Fitting a nanobody to a gamma-butyrobetaine hydroxylase-like domain

How does a binder grip a surface where charged and greasy side chains sit side by side along strands with exposed backbone? That is the problem posed by this target, a gamma-butyrobetaine hydroxylase-like N-terminal domain-containing protein from Lacipirellulaceae. All structures and changes in binding described here come from computation, and none has been measured.

Target sequence: MSIISAPRDVQALRGESVLRIVWPDREDRLAFRFARGECQCAQCVNEWTGARILDPETVPLDITIEQMELVGAYAVRIHWSDGHQSGLYTWERLRKLGEQSTSSGSAS

Starting nanobody: DVQLQESGGGLVQAGGSLRLSCAASGSFLNFYSMGWWRQAPGKEREFVARIDRRGRTELADSVKGRFTISIDSAENTLALQMNRLKPEDTAVYYCFAELYQFYWGQGTQVTVSS

Backbone model:
């Protein structure tokens, strides 16, 4: 049984442009620009084809988080400085992104 | 560091009312939203109510029509008015705030006797 528990802490470190996620077993640090480019909402991904609408290369280099909203016991909604606020990041999604970021150097 | 302190919990008979308050060490207007969550013994925390800076409110279906959330900006307090309380409302109630991270109070016990 694989259950992704809520993190102990989620912090937008605006001075570093990093979303810090503290899990019981590890810490992940997601660059704001990376996390913004991975948004799965209907404005960023076509909801009937699954095709990406948002081109990650168009995300501003200075993108930041303006505020975060906890949704149920399972997700965070992030309000981005480009005005985007419809994206929901589940704990499972954030965990996968963290694991992806840790391994990204070997894939490049 | 933000500190949240709840008050107003206690024992009440079913059908009764309680008003919970939450004081913050900083201005509530600095947060995106504030609210209340609750946790009954052996259960996961569940959402109760939220209010944002614009005064928009959201309440869980189980409390809609019975609970009201408000902010007194002059007093810098968040309040939860709980009417027509039921035994299933028994829980520890946590004050909650969000902006760049999440802040929780220590909780106040609400017990509704039948």
């Amino acid at each position: 049984m694989s259950i992704i528990s809520a993190p102990r802490d989620v912090q937008a470190l605006r001075g570093e442009s990093v979303l810090r996620i503290v899990w019981p077993d590890r810490e992940d640090r997601l660059a704001f620009r990376f996390a913004r480019g991975e948004c799965q909402c209907a404005q960023c991904v076509n909801e009937w084809t699954g095709a990406r609408i948002l081109d990650p290369e168009t995300v501003p280099l200075d993108i930041t988080i303006e505020q975060m909203e906890l949704v149920g016991a399972y997700a965070v909604r992030i309000h981005w400085s480009d005005g985007h606020q419809s994206g929901l990041y589940t704990w499972e999604r954030l965990r996968k992104l963290g694991e992806q970021s840790t391994s990204s150097g070997s894939a490049s | 560091d933000v500190q949240l302190q709840e008050s107003g919990g206690g024992l009440v008979q079913a059908g009764g009312s309680l008003r919970l308050s939450c004081a913050a060490s900083g201005s509530f207007l600095n947060f995106y939203s504030m609210g209340w969550w609750r946790q009954a013994p052996g259960k996961e925390r569940e959402f109760v109510a939220r209010i944002d800076r614009r005064g928009r409110t959201e309440l869980a279906d189980s409390v809609k029509g019975r609970f009201t959330i408000s902010i007194d900006s002059a007093e810098n307090t968040l309040a939860l008015q709980m009417n027509r309380l039921k035994p299933e409302d028994t829980a520890v109630y946590y004050c909650f705030a969000e902006l760049y991270q999440f802040y929780w109070g220590q909780g106040t016990q609400v017990t509704v006797s039948s």

Numbering runs sequentially along each chain, without an antibody scheme. Substitutions are always in the binder, and each round is compared with the incumbent, the best design so far.

At the start, the binder's CDR3 loop, including E98 through F102, lies against two stretches of the target, around Q11 and around M68. Framework residues W37 and W104 touch target L70, and R50 in CDR2 hydrogen-bonds to its backbone.

What happens when E98G removes a CDR3 side chain?

Prediction: the substitution is computed to be unfavorable. E98 rests against target E69 and hydrogen-bonds to the backbone of L70, while the variant has no reliable placement. Glycine plausibly gives up side-chain contact and loosens the loop.

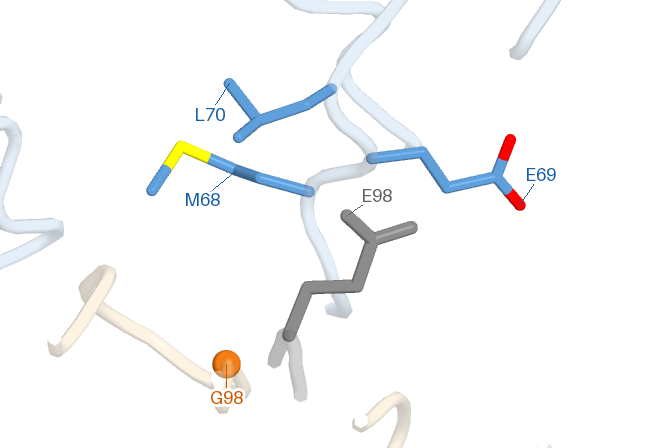
E98G beside target M68, E69 and L70, with the old side chain gray, the new one orange and target residues blue. Each close-up shows one of several predicted models, with close polar atoms joined by dashes; the description keeps to bonds found in a majority of the models.

How do Y32D in CDR1 and E98I, Y100M and F102I in CDR3 fare together?

Prediction: the set is predicted to be damaging, and its binding geometry is uncertain. It replaces the rings that meet target Q67 (Y32), R14 and E66 (Y100), and M68, E69, L70 and V76 (F102). Lost aromatic surface may matter, but no single substitution can be blamed.

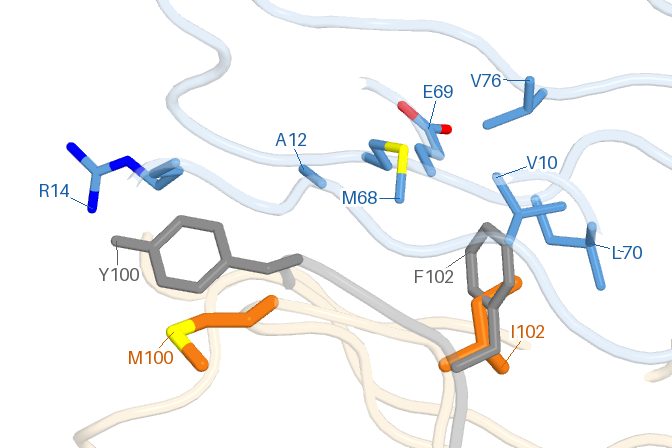
Y100M and F102I overlaid on the earlier pose, near target R14, M68 and L70.

What does Q101R do in CDR3?

Prediction: it is computed to be favorable. Glutamine hydrogen-bonds to target Q11. Arginine gives up that bond but still leans on Q11 and reaches target D9 to form a salt bridge, which probably explains the gain. R101 joins the incumbent.

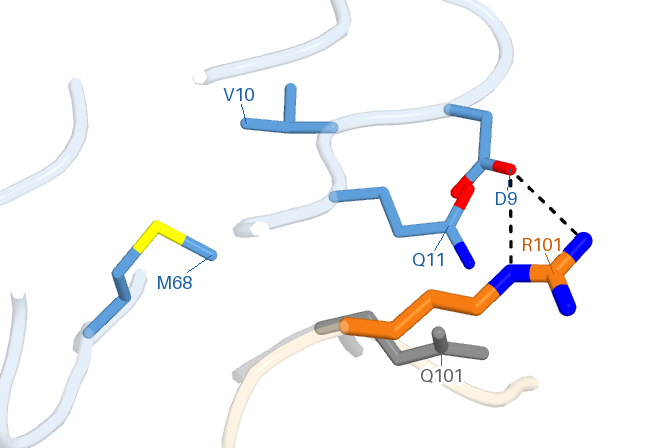
Q101R with target D9, V10 and Q11.

What follows from F96S, E98K, Y100K and R101K?

Prediction: this combination is predicted to be severely damaging. No dependable pose emerges. F96 normally touches target L70, and Y100 lies along target R14, where lysine might be repelled. Positive charge alone evidently does not suit this partly acidic site.

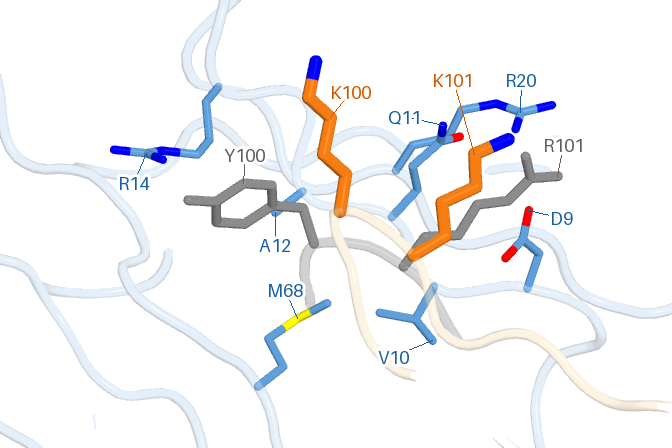
Y100K and R101K overlaid on the earlier pose, near target D9, Q11 and R14.

How does the pair Y32T and E98I compare?

Prediction: it is predicted to be tolerated, with no clear gain, so the incumbent stays. T32 keeps contact with target Q67, adds M68 and E69, and hydrogen-bonds to the M68 backbone. I98 trades glutamate's contacts for nonpolar contact with target M68, which binder F102 leaves. Gains and losses appear to cancel.

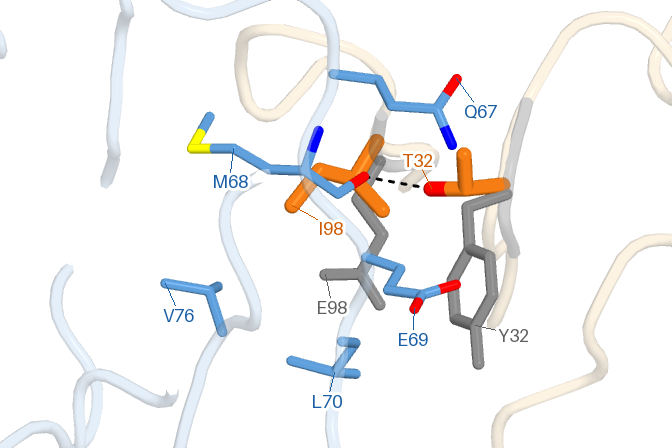
Y32T and E98I near target Q67, M68 and E69, with the old binder overlaid on the new pose.

What about N30S in CDR1 with E98L, Y100N and R101S?

Prediction: the result is computed to be strongly unfavorable, with no trustworthy pose. N30 has no steady contact to lose. The likelier cost is in CDR3, where short polar side chains replace the ring against target R14 and the arginine paired with target D9.

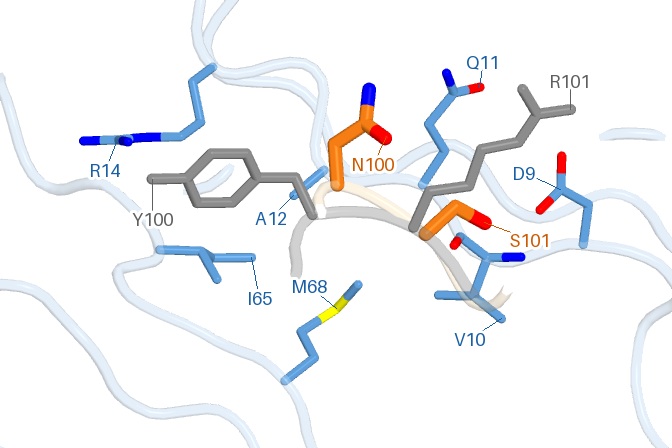
Y100N and R101S overlaid on the earlier pose, near target D9, Q11 and R14.

Does L99I, which moves a side-chain branch in CDR3, change anything?

Prediction: it is predicted to be tolerated, leaving the incumbent in place. Both residues hydrogen-bond to target M68 backbone to backbone, an interaction that needs no particular side chain.

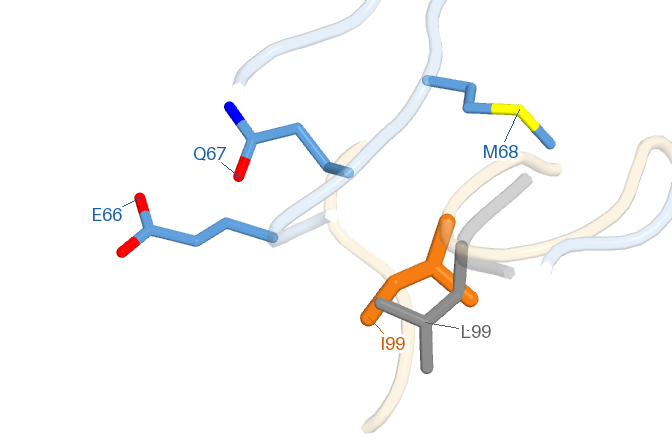
L99I beside target E66, Q67 and M68.

What if F31Y in CDR1 accompanies E98L, Y100N and R101S?

Prediction: the group is predicted to be highly damaging. F31 has no steady hold on the target, and the variant cannot be placed with confidence. The same CDR3 trio has now fared badly with different CDR1 partners, which points to the trio.

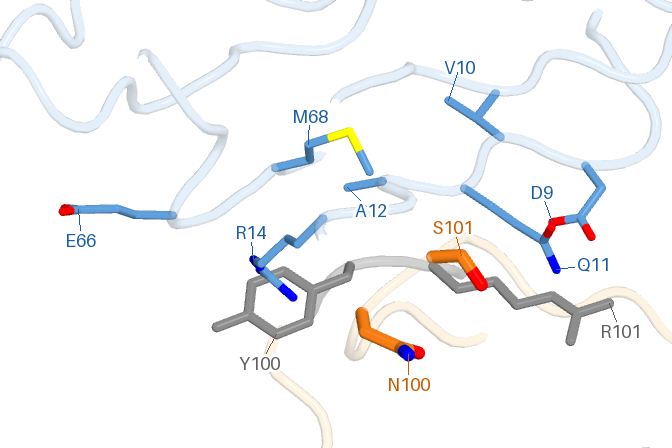
Y100N and R101S with target D9, Q11, R14 and E66.

How does Y32N combine with L99I?

Prediction: the pair is predicted to be advantageous, and both are carried forward. N32 touches target Q67 as tyrosine does. I99 loses its steady backbone bond, while binder E98 moves its hydrogen bond from the target's L70 backbone to that of M68. Since L99I alone is neutral, the smaller residue at 32 probably contributes, perhaps by letting the loops resettle.

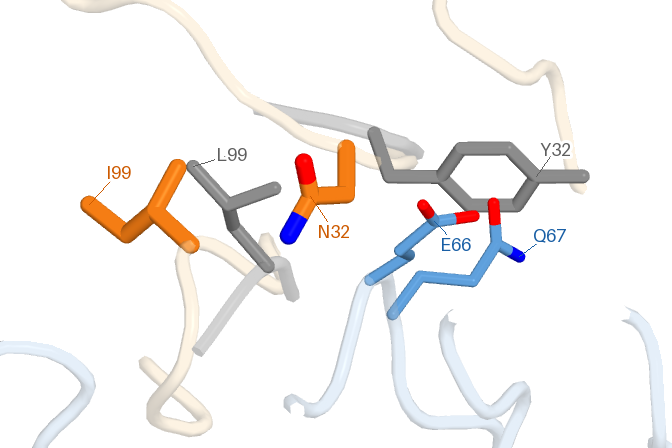
Y32N and L99I beside target E66 and Q67.

What do F31Y and E98I do to this incumbent?

Prediction: they are computed to be strongly unfavorable. Isoleucine cannot reproduce the E98 side chain's hydrogen bond to the target M68 backbone, and no convincing pose appears. That loss may matter in this setting, though F31Y could also contribute.

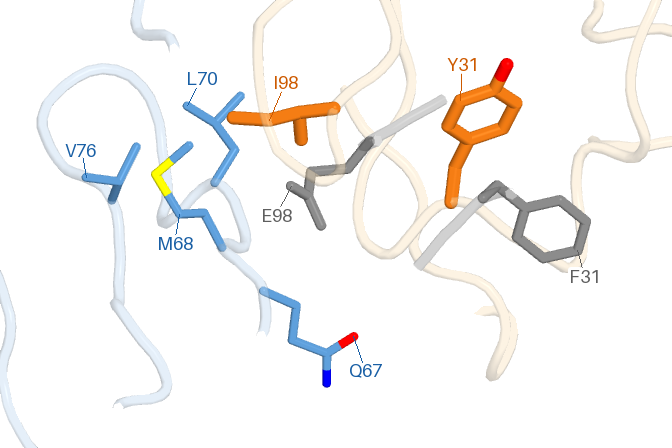
E98I and F31Y with target Q67, M68 and L70.

Where do S33R in CDR1, Y100T, R101K and F102R lead?

Prediction: together they are predicted to be severely damaging, and the pose is unresolved. F102 sits among target V10, M68, L70 and V76, a greasy setting likely to be poor for arginine. The Y100 ring and the arginine paired with target D9 go too, so the cause cannot be isolated.

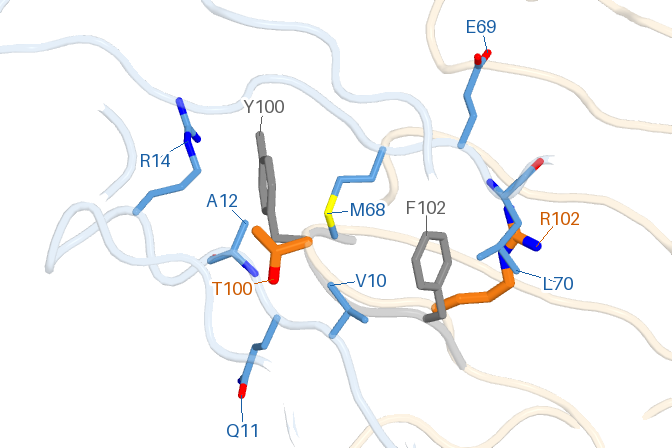
Y100T and F102R overlaid on the earlier pose, near target V10, R14, M68 and L70.

What is the effect of N32D with R50E in CDR2?

Prediction: the pair is computed to be very unfavorable, with no credible placement. N32 meets target Q67, and R50 by now only grazes target E69 and L70. Both substitutions bring negative charge near an acidic strand, so repulsion is a reasonable inference.

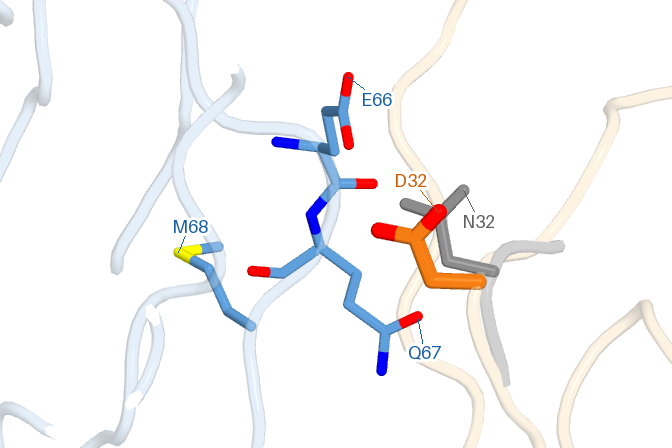
N32D overlaid on the earlier pose, near target E66, Q67 and M68.

How does the design respond to N32Y and R101S?

Prediction: these are predicted to be highly damaging, and the geometry is again in doubt. Tyrosine restores bulk beside target Q67, and serine is too short and uncharged to bridge to target D9. Earlier designs dock with Y32, which casts suspicion on S101 without isolating it.

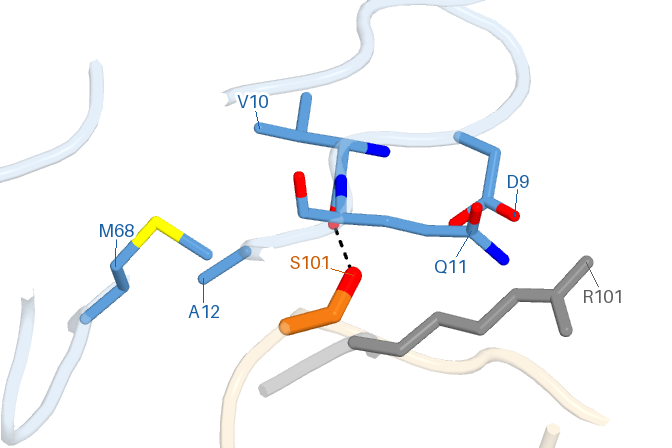
R101S with target D9, V10 and Q11.

What comes of F31Y and M34P in CDR1, together with R50N and E98I?

Prediction: the set is computed to be favorable and becomes the incumbent. The pose shifts. I98 rests on target M68, while binder N32 hydrogen-bonds to target Q67 and the M68 backbone, apparently taking over glutamate's role. Binder R101 is no longer close to the like-charged target R20.

Y31, P34 and N50 make no steady contact. Yet F31Y and E98I fare badly without the other two, so M34P, R50N or both make the difference, perhaps by reshaping CDR1 or clearing space.

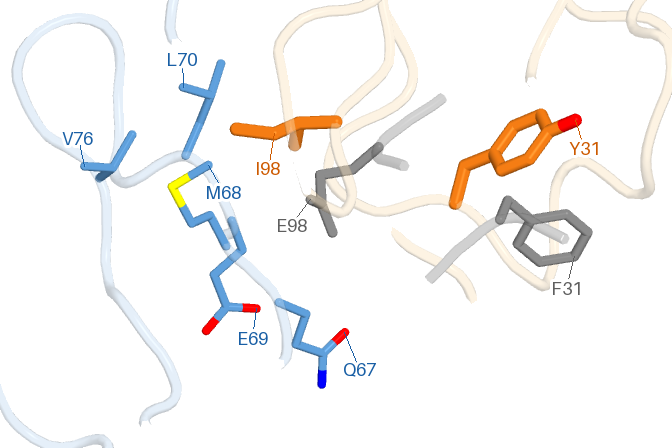
E98I and F31Y with target Q67, M68, E69 and L70.

What if L29S in CDR1 and I99R accompany the reversions N50R and I98E?

Prediction: the combination is computed to be unfavorable. Position 29 stays off the target, R50 only brushes target E69, and R99 keeps the backbone bond to target M68. E98 regains its bond to the target L70 backbone, but binder S33 loses its own, and N32 loses its bond to M68. Weaker CDR1 anchoring may be the cost.

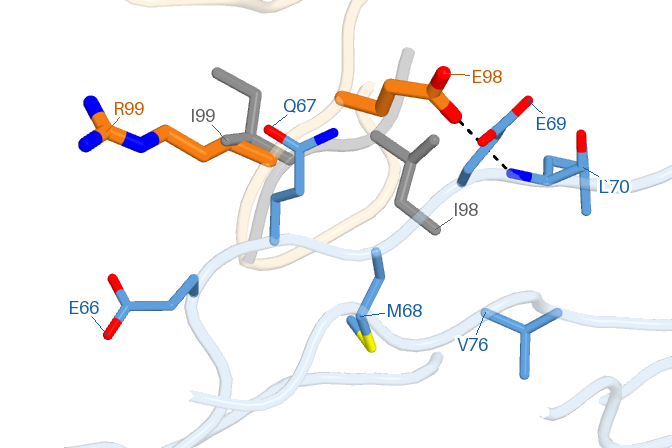
I98E and I99R beside target Q67, M68, E69 and L70.

How do I98A and F102L, both smaller nonpolar residues, perform?

Prediction: they are predicted to be severely damaging. A98 scarcely reaches target M68. L102 keeps the backbone bond to target V10 and touches V76, but loses phenylalanine's contacts with target D9 and W91. Binder S33 also leaves target L70, and framework E44 loses its salt bridge to target R8. The smaller side chains seem to underfill the interface.

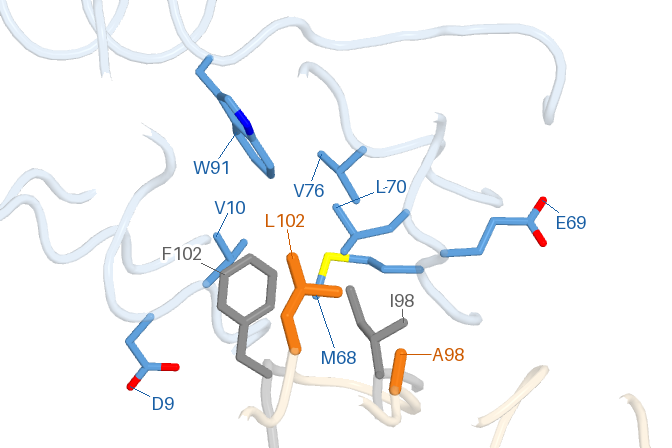
F102L and I98A with target V10, M68, V76 and W91.

What happens when N32Y, I98E, I99L and R101Q restore starting residues?

Prediction: the reversal is computed to be strongly unfavorable. Y32 touches target Q67 without asparagine's hydrogen bonds, and binder S33 lets go of target L70. E98, L99 and Q101 resume their original contacts. Y31, P34 and N50 remain, so their value appears to depend on the residues around them.

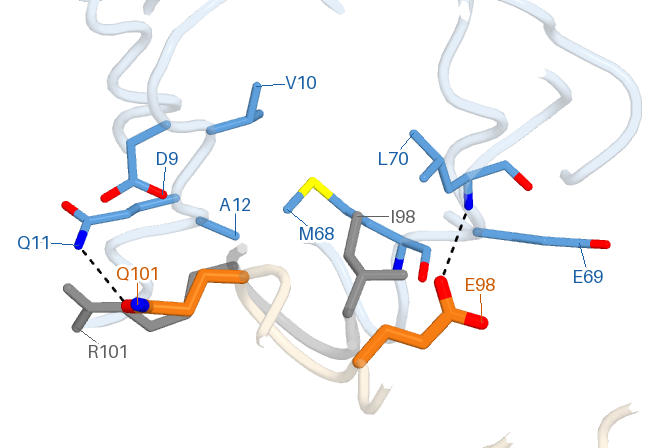
R101Q and I98E with target D9, Q11, E69 and L70.

The best design overall carries F31Y, Y32N, M34P, R50N, E98I, L99I and Q101R. It is predicted to bind far better than the start, with moderate confidence in the modelled interface.

Final nanobody: DVQLQESGGGLVQAGGSLRLSCAASGSFLNYNSPGWWRQAPGKEREFVANIDRRGRTELADSVKGRFTISIDSAENTLALQMNRLKPEDTAVYYCFAIIYRFYWGQGTQVTVSS

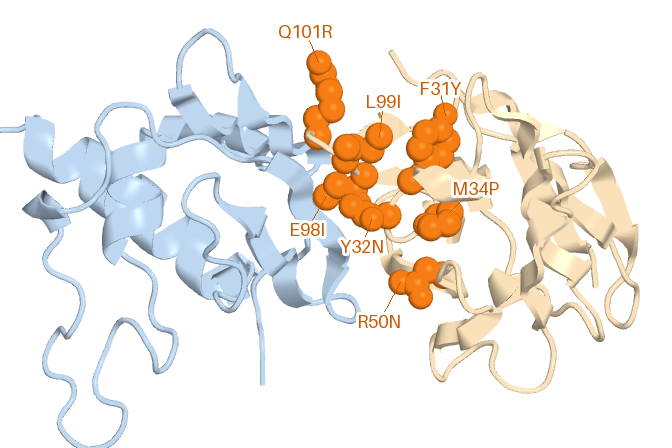
The final complex, with the target pale blue, the binder pale orange and side chains that differ from the start as orange spheres.

What, then, does this target want? The predictions favor a CDR3 that pairs its backbone with target V10, A12 and M68, with leucine or isoleucine serving at binder position 99. They favor keeping aromatic side chains at 100, against target R14 and E66, and at 102, against target V10 and W91, although neither is varied alone. Arginine is preferred at 101, beside target Q11, even though its salt bridge to D9 is not among the final contacts.

Along the target's Q67 to L70 strand, they favor small, neutral hydrogen-bonding residues at binder positions 32 and 33. Isoleucine suits 98 in the company of P34 and N50. Binder W37 and F96 cover target L70, while E44 pairs with target R8.

The predictions argue against glycine or alanine at 98, added acids at 32 and 50, and stripping the large side chains from 100 to 102. Most of these warnings come from combined substitutions, so they apply more firmly to the combinations than to any one residue.